# Substitutions in a nanobody designed against a FeoA-like domain

The target is a ferrous iron transporter FeoA-like domain-containing protein from Bacillota.

Target sequence: MNQHPIPLNQLPIGQKANITTISSDGRIKRRMHDLGLIDGTEIKPLYKSPAGNPVAYLIRGAVIALRSDISENIIVSLS

Starting nanobody, numbered sequentially along the chain: EVQLLESGGGEVQPGGSLRLSCAASGFTFSSYIMSWYRQAPGKQREWVSTIYSDGSTYYAESVKGRFTISRDNAKNTLYLQMSSLRAEDTAVYYCARSPELGDYEIAPIDLVWGQGTLVTVKP

The two are predicted to dock like this:
Amino acid sequence: MNQHPIPLNQLPIGQKANITTISSDGRIKRRMHDLGLIDGTEIKPLYKSPAGNPVAYLIRGAVIALRSDISENIIVSLS
Amino acid sequence: EVQLLESGGGEVQPGGSLRLSCAASGFTFSSYIMSWYRQAPGKQREWVSTIYSDGSTYYAESVKGRFTISRDNAKNTLYLQMSSLRAEDTAVYYCARSPELGDYEIAPIDLVWGQGTLVTVKP
């Protein structure tokens, strides 16, 4: 009931969520697709750089770092 | 070759304590971010705690106040002191070396994992 979609870069370390929307442009979206980042996929932030950006995420068994200007365009929903 | 070898797991009663160790070799231990993760049967691997090279520590909410991460750079060893253990803490615990993150839009990351050590909390 009280689930709210949030940008991925606001997801706290250790909290899992599912990708609902990727609003990035075609170049970035193609790169994400090549790495397995697609709608419906579970994603979880694992650790961040000391400055807080970028953040490394676990997705489908792979670890992928995303800079905040990328992750802000990925909308997730908490389970 | 980079190697991480966990030890210290075992069976313990609820409320008990264990100290996990991770012996590291093949890299400059003091320069890396180190973490503990765990994986319960049938579940995905979850983050437990991280210690940065400057000594800063961070914990998952589920373990905060009960677990303490530490490192001994002279011995190339990472530790996890676990106390007030609960059945939900039963899992294989993994040591991980986390590489430094560069300023790239999107980058695949090669985490280095240990083999794991089993912690079982039994009634």

All structures and outcomes below are computed predictions, and none has been checked by experiment.

## Step 1. G102→S/L111→Y

The starting nanobody is the first baseline. In its third binding loop, CDR3, G102 grazes target P54 and L111 rests against target V63. One would expect the G102→S/L111→Y variant to bind more weakly than the baseline. It has no reliable modelled placement, so its contacts are unknown. The loop may need glycine's flexibility, or tyrosine may be too bulky.

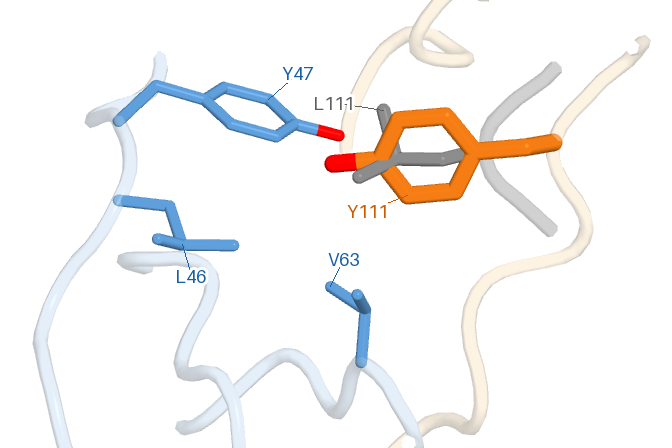
L111→Y near target L46, Y47 and V63, with the old side chain gray, the new one orange and target residues blue. In every panel, a dashed line is a polar contact in that particular model; the text follows the consensus of the predictions, so the two can differ.

## Step 2. E105→Y/A107→M

In CDR3, E105 forms salt bridges with target R27 and R67, while the backbones of E105 and A107 hydrogen-bond to those of target R67 and A65, respectively. With E105→Y/A107→M, binding is expected to decrease sharply relative to the baseline. No dependable complex emerges. Lost charge pairing or crowding of the paired backbones could be responsible.

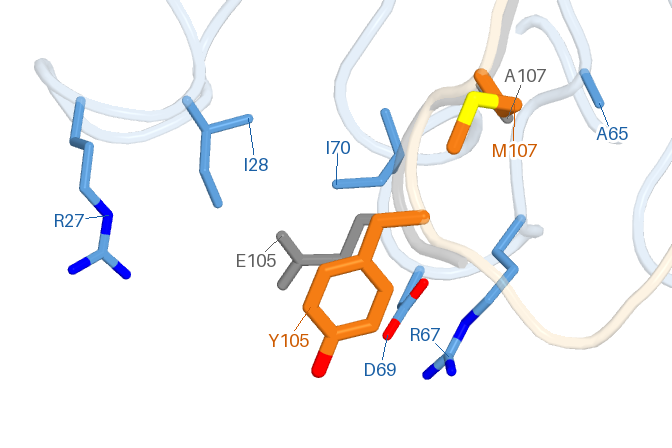
E105→Y/A107→M beside target R27, A65, R67 and I70.

## Step 3. I33→T/D103→Y

I33 in CDR1 contacts target Y47, and D103 in CDR3 makes a salt bridge with target R67. I33→T/D103→Y is predicted to destabilize the complex greatly, leaving its geometry uncertain. Threonine offers the target's aromatic ring less nonpolar surface, and tyrosine replaces a compact acid with a large neutral group. Either might matter.

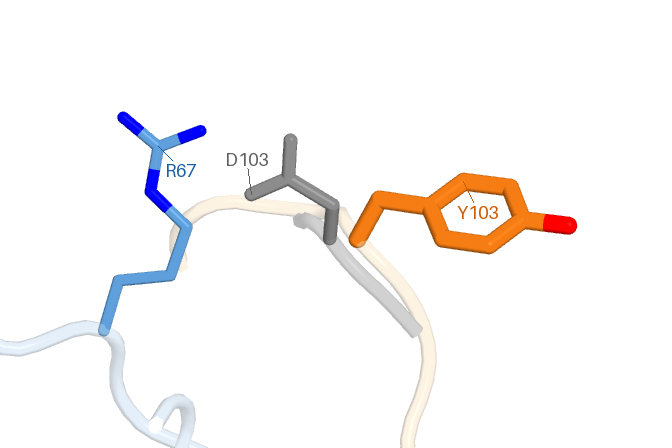
D103→Y next to target R67.

## Step 4. L101→V/I106→M

Both positions belong to CDR3. L101 lies against target Y47, K48, S49, P54, V55 and A56, and I106 against target R31, L66 and I70. One would expect L101→V/I106→M to bind much more weakly than the baseline. The new contacts cannot be assigned. Both replacements remain hydrophobic, which suggests that at least one site also demands a particular length or branching.

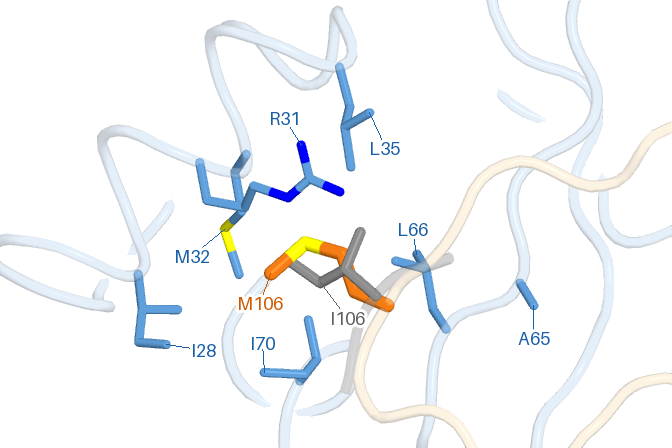
I106→M among target R31, L35, L66 and I70.

## Step 5. S98→E/I106→L

S98, near the beginning of CDR3, touches target Y47, while I106 meets target R31, L66 and I70. Once S98→E/I106→L is introduced, binding is expected to fall far below the baseline. The binder cannot be positioned with confidence. Burying an acid beside the ring may be costly, or leucine may fit poorly where its isomer sat.

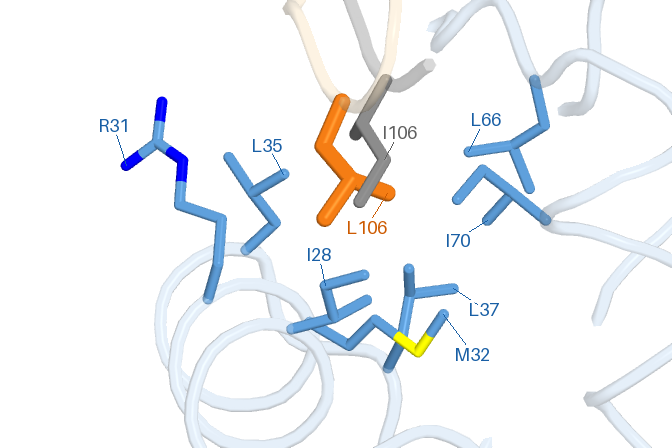
I106→L surrounded by target R31, M32, L66 and I70.

## Step 6. Y52→Q/L101→E

Y52 in CDR2 hydrogen-bonds to the backbone of target K48 and leans on target P50. Binder L101 covers the patch around target Y47 and P54. Y52→Q/L101→E is predicted to destabilize the complex. No trustworthy arrangement results, but a plausible cost is stripping water from glutamate where leucine once packed. Losing the ring at binder position 52 may also contribute.

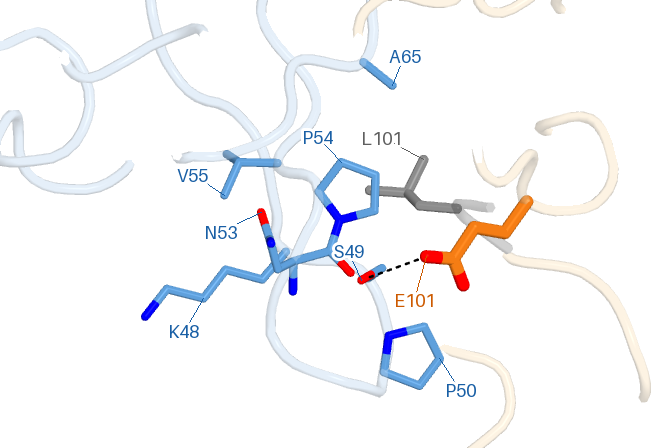
L101→E near target K48, S49, P54 and V55.

## Step 7. G102→F/D103→F

In CDR3, G102 lightly brushes target P54, and D103 pairs with the charge of target R67. One would expect G102→F/D103→F to hold the target far less tightly than the baseline. Its binding geometry is unresolved. Glycine and aspartate both suit turns, so adjacent phenylalanines might distort the loop as well as remove the salt bridge.

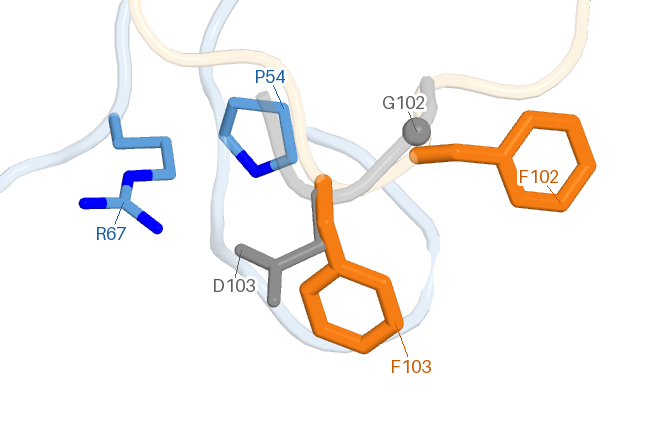
G102→F/D103→F with target P54 and R67.

## Step 8. L101→Q/D103→G

Binder L101 nestles against target Y47 to S49 and P54 to A56, and D103 forms its salt bridge with target R67. With L101→Q/D103→G, binding is expected to drop steeply. There is no reliable structure to inspect. Glutamine may be too polar for the leucine site, while glycine removes a charge and could loosen the loop.

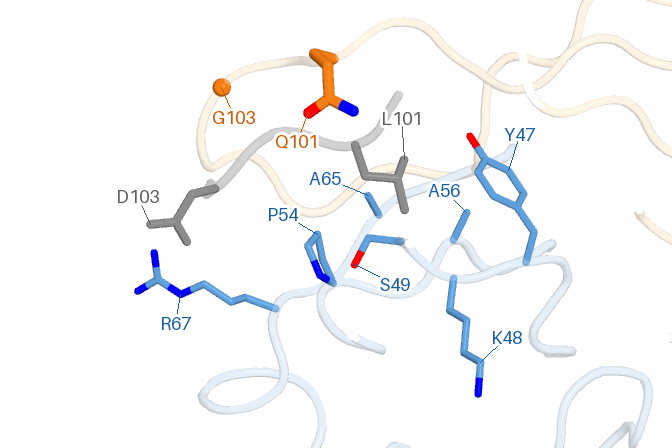
L101→Q/D103→G laid onto the earlier design's pose, near target Y47, P54 and R67.

## Step 9. S98→R/Y104→W

In CDR3, S98 sits against target Y47, whereas Y104 only skims target R67. S98→R/Y104→W is predicted to destabilize the complex severely, and its contacts remain undetermined. Both side chains grow. Arginine may lack room where serine fitted, although an effect of tryptophan cannot be excluded.

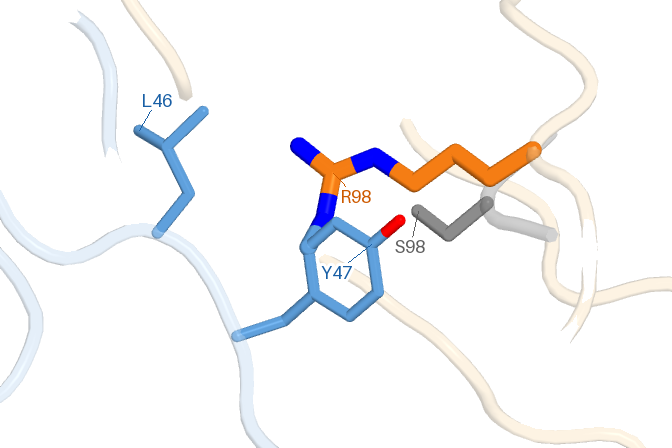
S98→R beside target L46 and Y47.

## Step 10. Y104→P/L111→Q

Binder Y104 has marginal contact with target R67, and L111 lies on target V63. One would expect Y104→P/L111→Q to bind about as tightly as the baseline, which is retained. The modelled binder sits differently, with P104 just reaching target D69 and Q111 grazing target V63. Neither original side chain appears essential, though the altered placement makes that inference less secure.

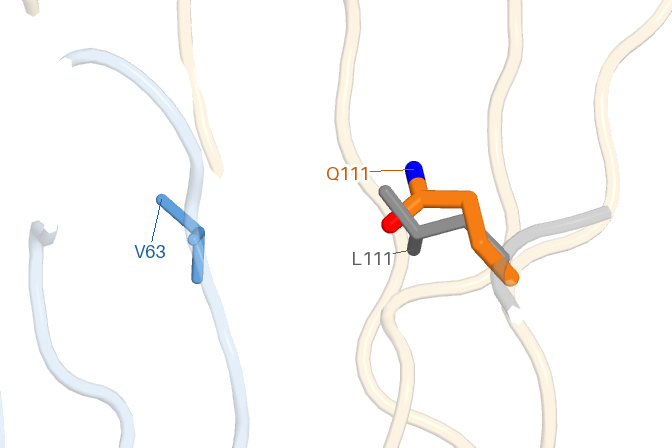
L111→Q near target V63, with the old binder laid onto the new pose.

## Step 11. E105→W/I106→D

Binder E105 bridges to target R27 and R67, and I106 fits among target R31, L66 and I70. After E105→W/I106→D, binding is expected to decrease greatly. No credible placement is found. The pair effectively swaps the order of an acid and a hydrophobic residue, probably presenting a charge to nonpolar surface and a bulky ring to the arginines.

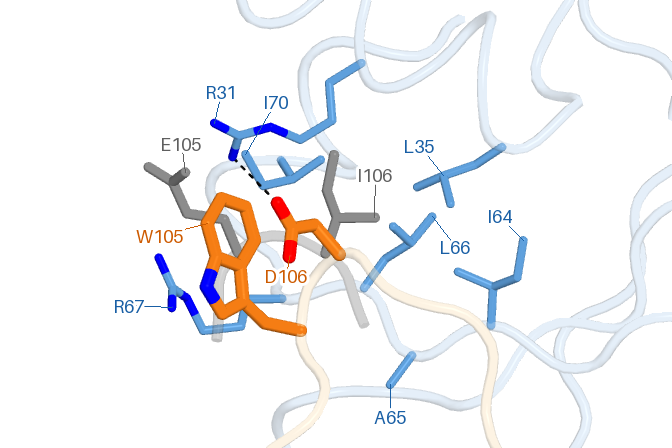
E105→W/I106→D among target R31, L66, R67 and I70.

## Step 12. L101→T/P108→W

Binder L101 packs around target Y47 and P54. Further along CDR3, P108 lightly touches target R31, L35, V63 and I64. L101→T/P108→W is predicted to destabilize the complex markedly, with no clear binding mode. Threonine may be too short and polar to replace leucine, and tryptophan adds bulk while removing proline's backbone restraint.

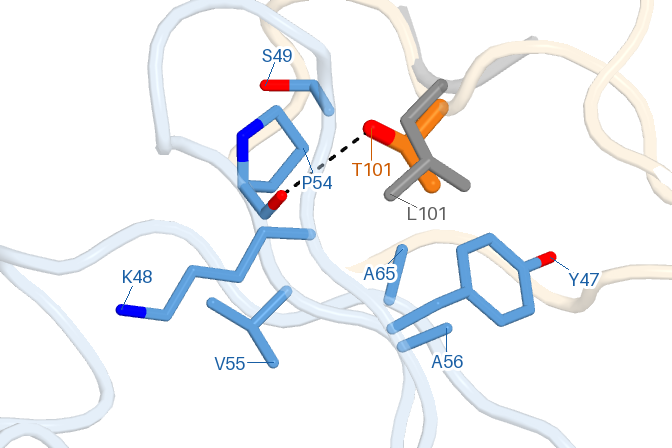
L101→T near target Y47, S49, P54 and A56.

## Step 13. S98→M/E105→Y

Binder S98 contacts target Y47, and E105 pairs with target R27 and R67 while touching I70. One would expect S98→M/E105→Y to bind more weakly than the baseline. Its interface cannot be modelled reliably. E105→Y also appears in step 2, which hints that glutamate is preferred, but each time a second substitution clouds the comparison.

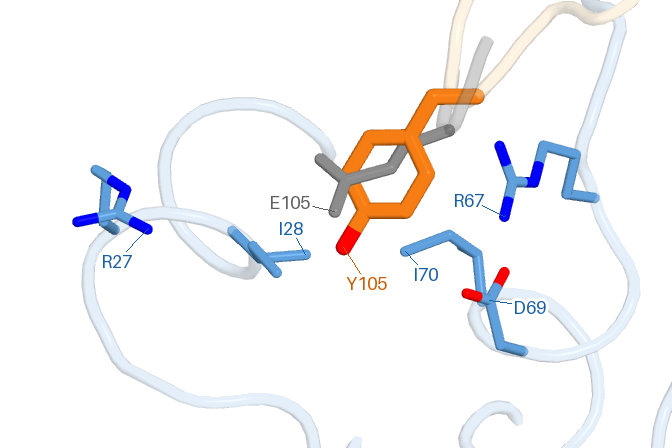
E105→Y beside target R27, R67, D69 and I70.

## Step 14. L101→N/Y104→Q

Binder L101 makes broad contact around target Y47 and P54, while Y104 scarcely reaches target R67. With L101→N/Y104→Q, binding is expected to decline substantially. The new contacts are unknown. Since step 10 tolerates the loss of Y104, the likelier cause is polar asparagine replacing the hydrophobic surface of leucine.

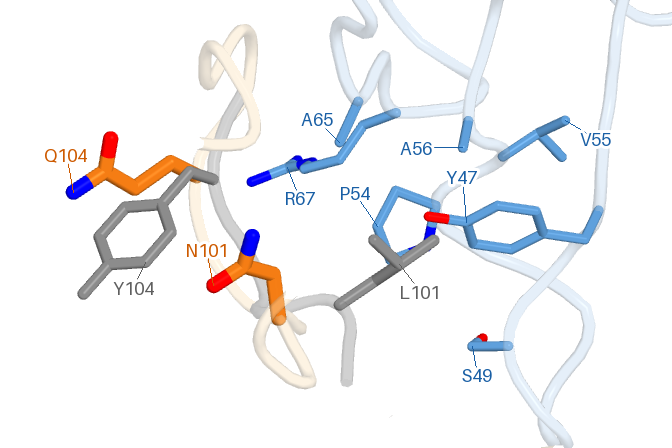
L101→N/Y104→Q with target Y47, P54, A56 and R67.

## Step 15. I109→F/L111→I

In CDR3, I109 shares a backbone hydrogen bond with target V63 and packs against V63 and A65. Binder L111 also touches target V63. I109→F/L111→I is predicted to destabilize the complex, and no settled arrangement emerges. Position 111 accepts glutamine in step 10, so suspicion falls more on phenylalanine, whose ring might push the paired backbones apart.

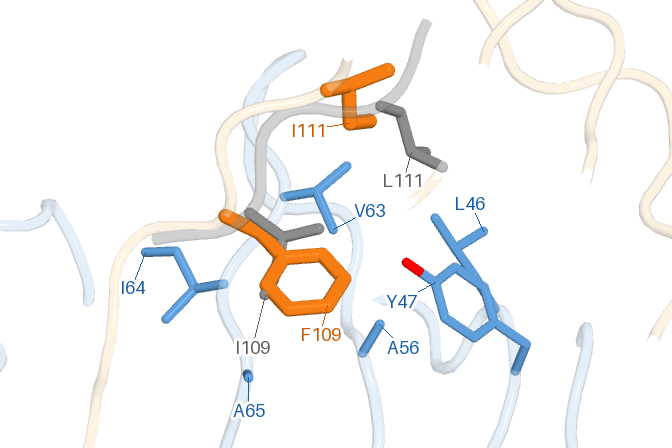
I109→F/L111→I near target Y47, V63 and A65.

## Step 16. S98→A/Y104→E

Binder S98 rests on target Y47, and Y104 makes glancing contact with target R67. One would expect S98→A/Y104→E to bind more tightly, and both substitutions are carried into the new baseline.

A98 still meets target Y47, and E104 only brushes target R67. Binder D103 exchanges its salt bridge with R67 for a hydrogen bond involving the backbone. Alanine, small and nonpolar, may suit the ring better than serine or the longer residues tried there. Glutamate might add a loose attraction to the target's arginines. The contacts alone do not explain the gain.

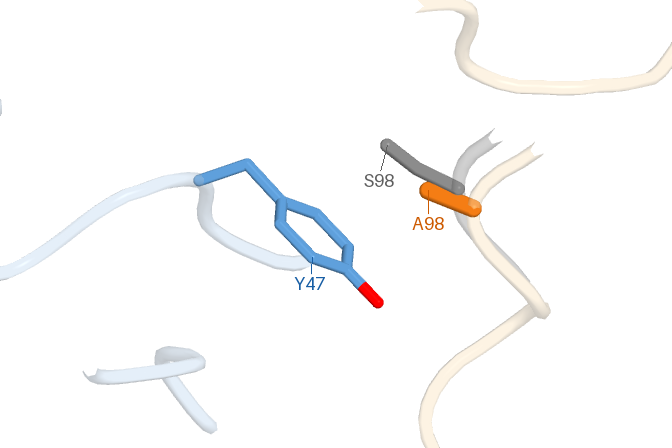
S98→A against target Y47.

## Step 17. S56→E/P108→K

S56 in CDR2 has no persistent target contact, and binder P108 skims target R31, L35, V63 and I64. With S56→E/P108→K, binding is expected to stay roughly level with the baseline, and neither substitution is kept.

E56 likewise finds no steady partner. K108 packs against target I64, while binder Y52 loses its packing with target K48. Lysine's hydrocarbon stem may supply enough contact to offset that loss.

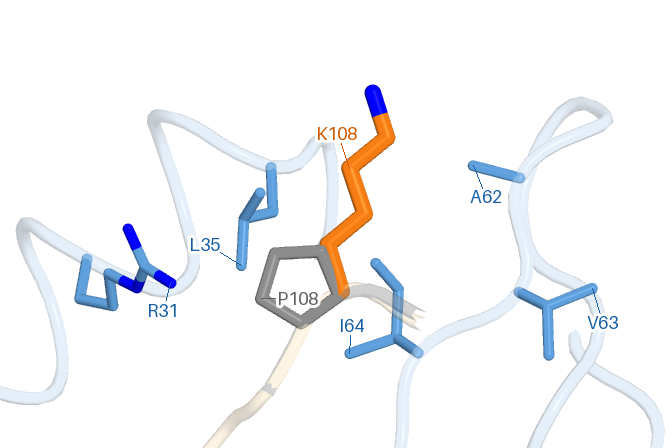
P108→K among target R31, L35, V63 and I64.

## Step 18. Y52→I/P99→E

In the current baseline, binder Y52 lies against target Y47 and K48 and hydrogen-bonds to the K48 backbone. P99 in CDR3 makes a backbone hydrogen bond to target Y47. Y52→I/P99→E is predicted to stabilize the complex greatly, and both substitutions are kept.

I52 contacts target Y47 and P50, whereas E99 has no lasting target partner. In CDR2, T50 and Y58 gain contact with target Y47, and D54 with target P50. Meanwhile, binder A98 loses its packing with target Y47, and L101 with target V55. The smaller isoleucine may let CDR2 settle closer, so that broader packing outweighs the lost hydrogen bonds. Removing proline could also relax CDR3, so neither substitution can take sole credit.

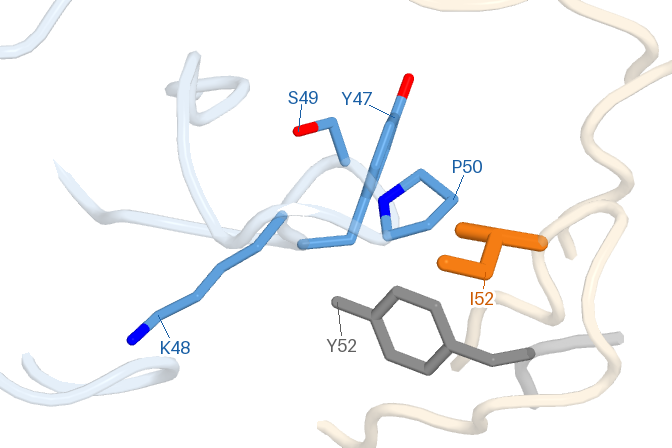
Y52→I beside target Y47, K48, S49 and P50.

## The resulting design

The best design carries Y52→I/S98→A/P99→E/Y104→E. Its interface is modelled with confidence, and it is predicted to bind far more tightly than the starting nanobody.

Final sequence: EVQLLESGGGEVQPGGSLRLSCAASGFTFSSYIMSWYRQAPGKQREWVSTIISDGSTYYAESVKGRFTISRDNAKNTLYLQMSSLRAEDTAVYYCARAEELGDEEIAPIDLVWGQGTLVTVKP

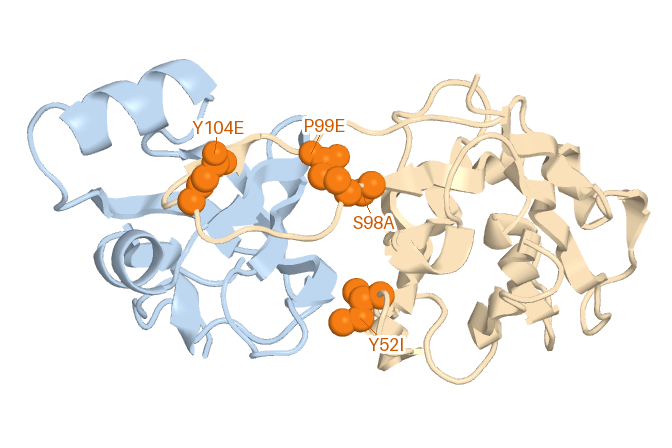
The whole final complex, with the target pale blue, the binder pale orange and side chains that differ from the start as orange spheres.

## What the target wants from a binder

The predictions favor a CDR3 that runs alongside the target's strand, with the backbones of E105, A107 and I109 bonded to target R67, A65 and V63, respectively. Medium-sized aliphatic side chains support this pairing: L101 against target Y47, S49 and P54, I106 against target R31, L66 and I70, and I109 against target V63 to A65. Binder P108 adds contact with target L35. Acids at binder positions 103 and 105 appear worth retaining, although their initial salt bridges are absent from the final model.

The predictions also favor close packing around target Y47, supplied by binder I33, T50, I52 and Y58, with I52 and D54 covering target P50. A compact hydrophobic residue at 52 does well together with glutamate at 99, as does alanine at 98 with glutamate at 104. Binder positions 56, 104, 108 and 111 seem more tolerant of change.

The models argue against shorter or polar residues at binder position 101, long side chains at 98, replacement of I106, and aromatic rings at 102, 103, 105 or 109. Because every substitution is made as part of a pair, these preferences for individual positions remain inferences.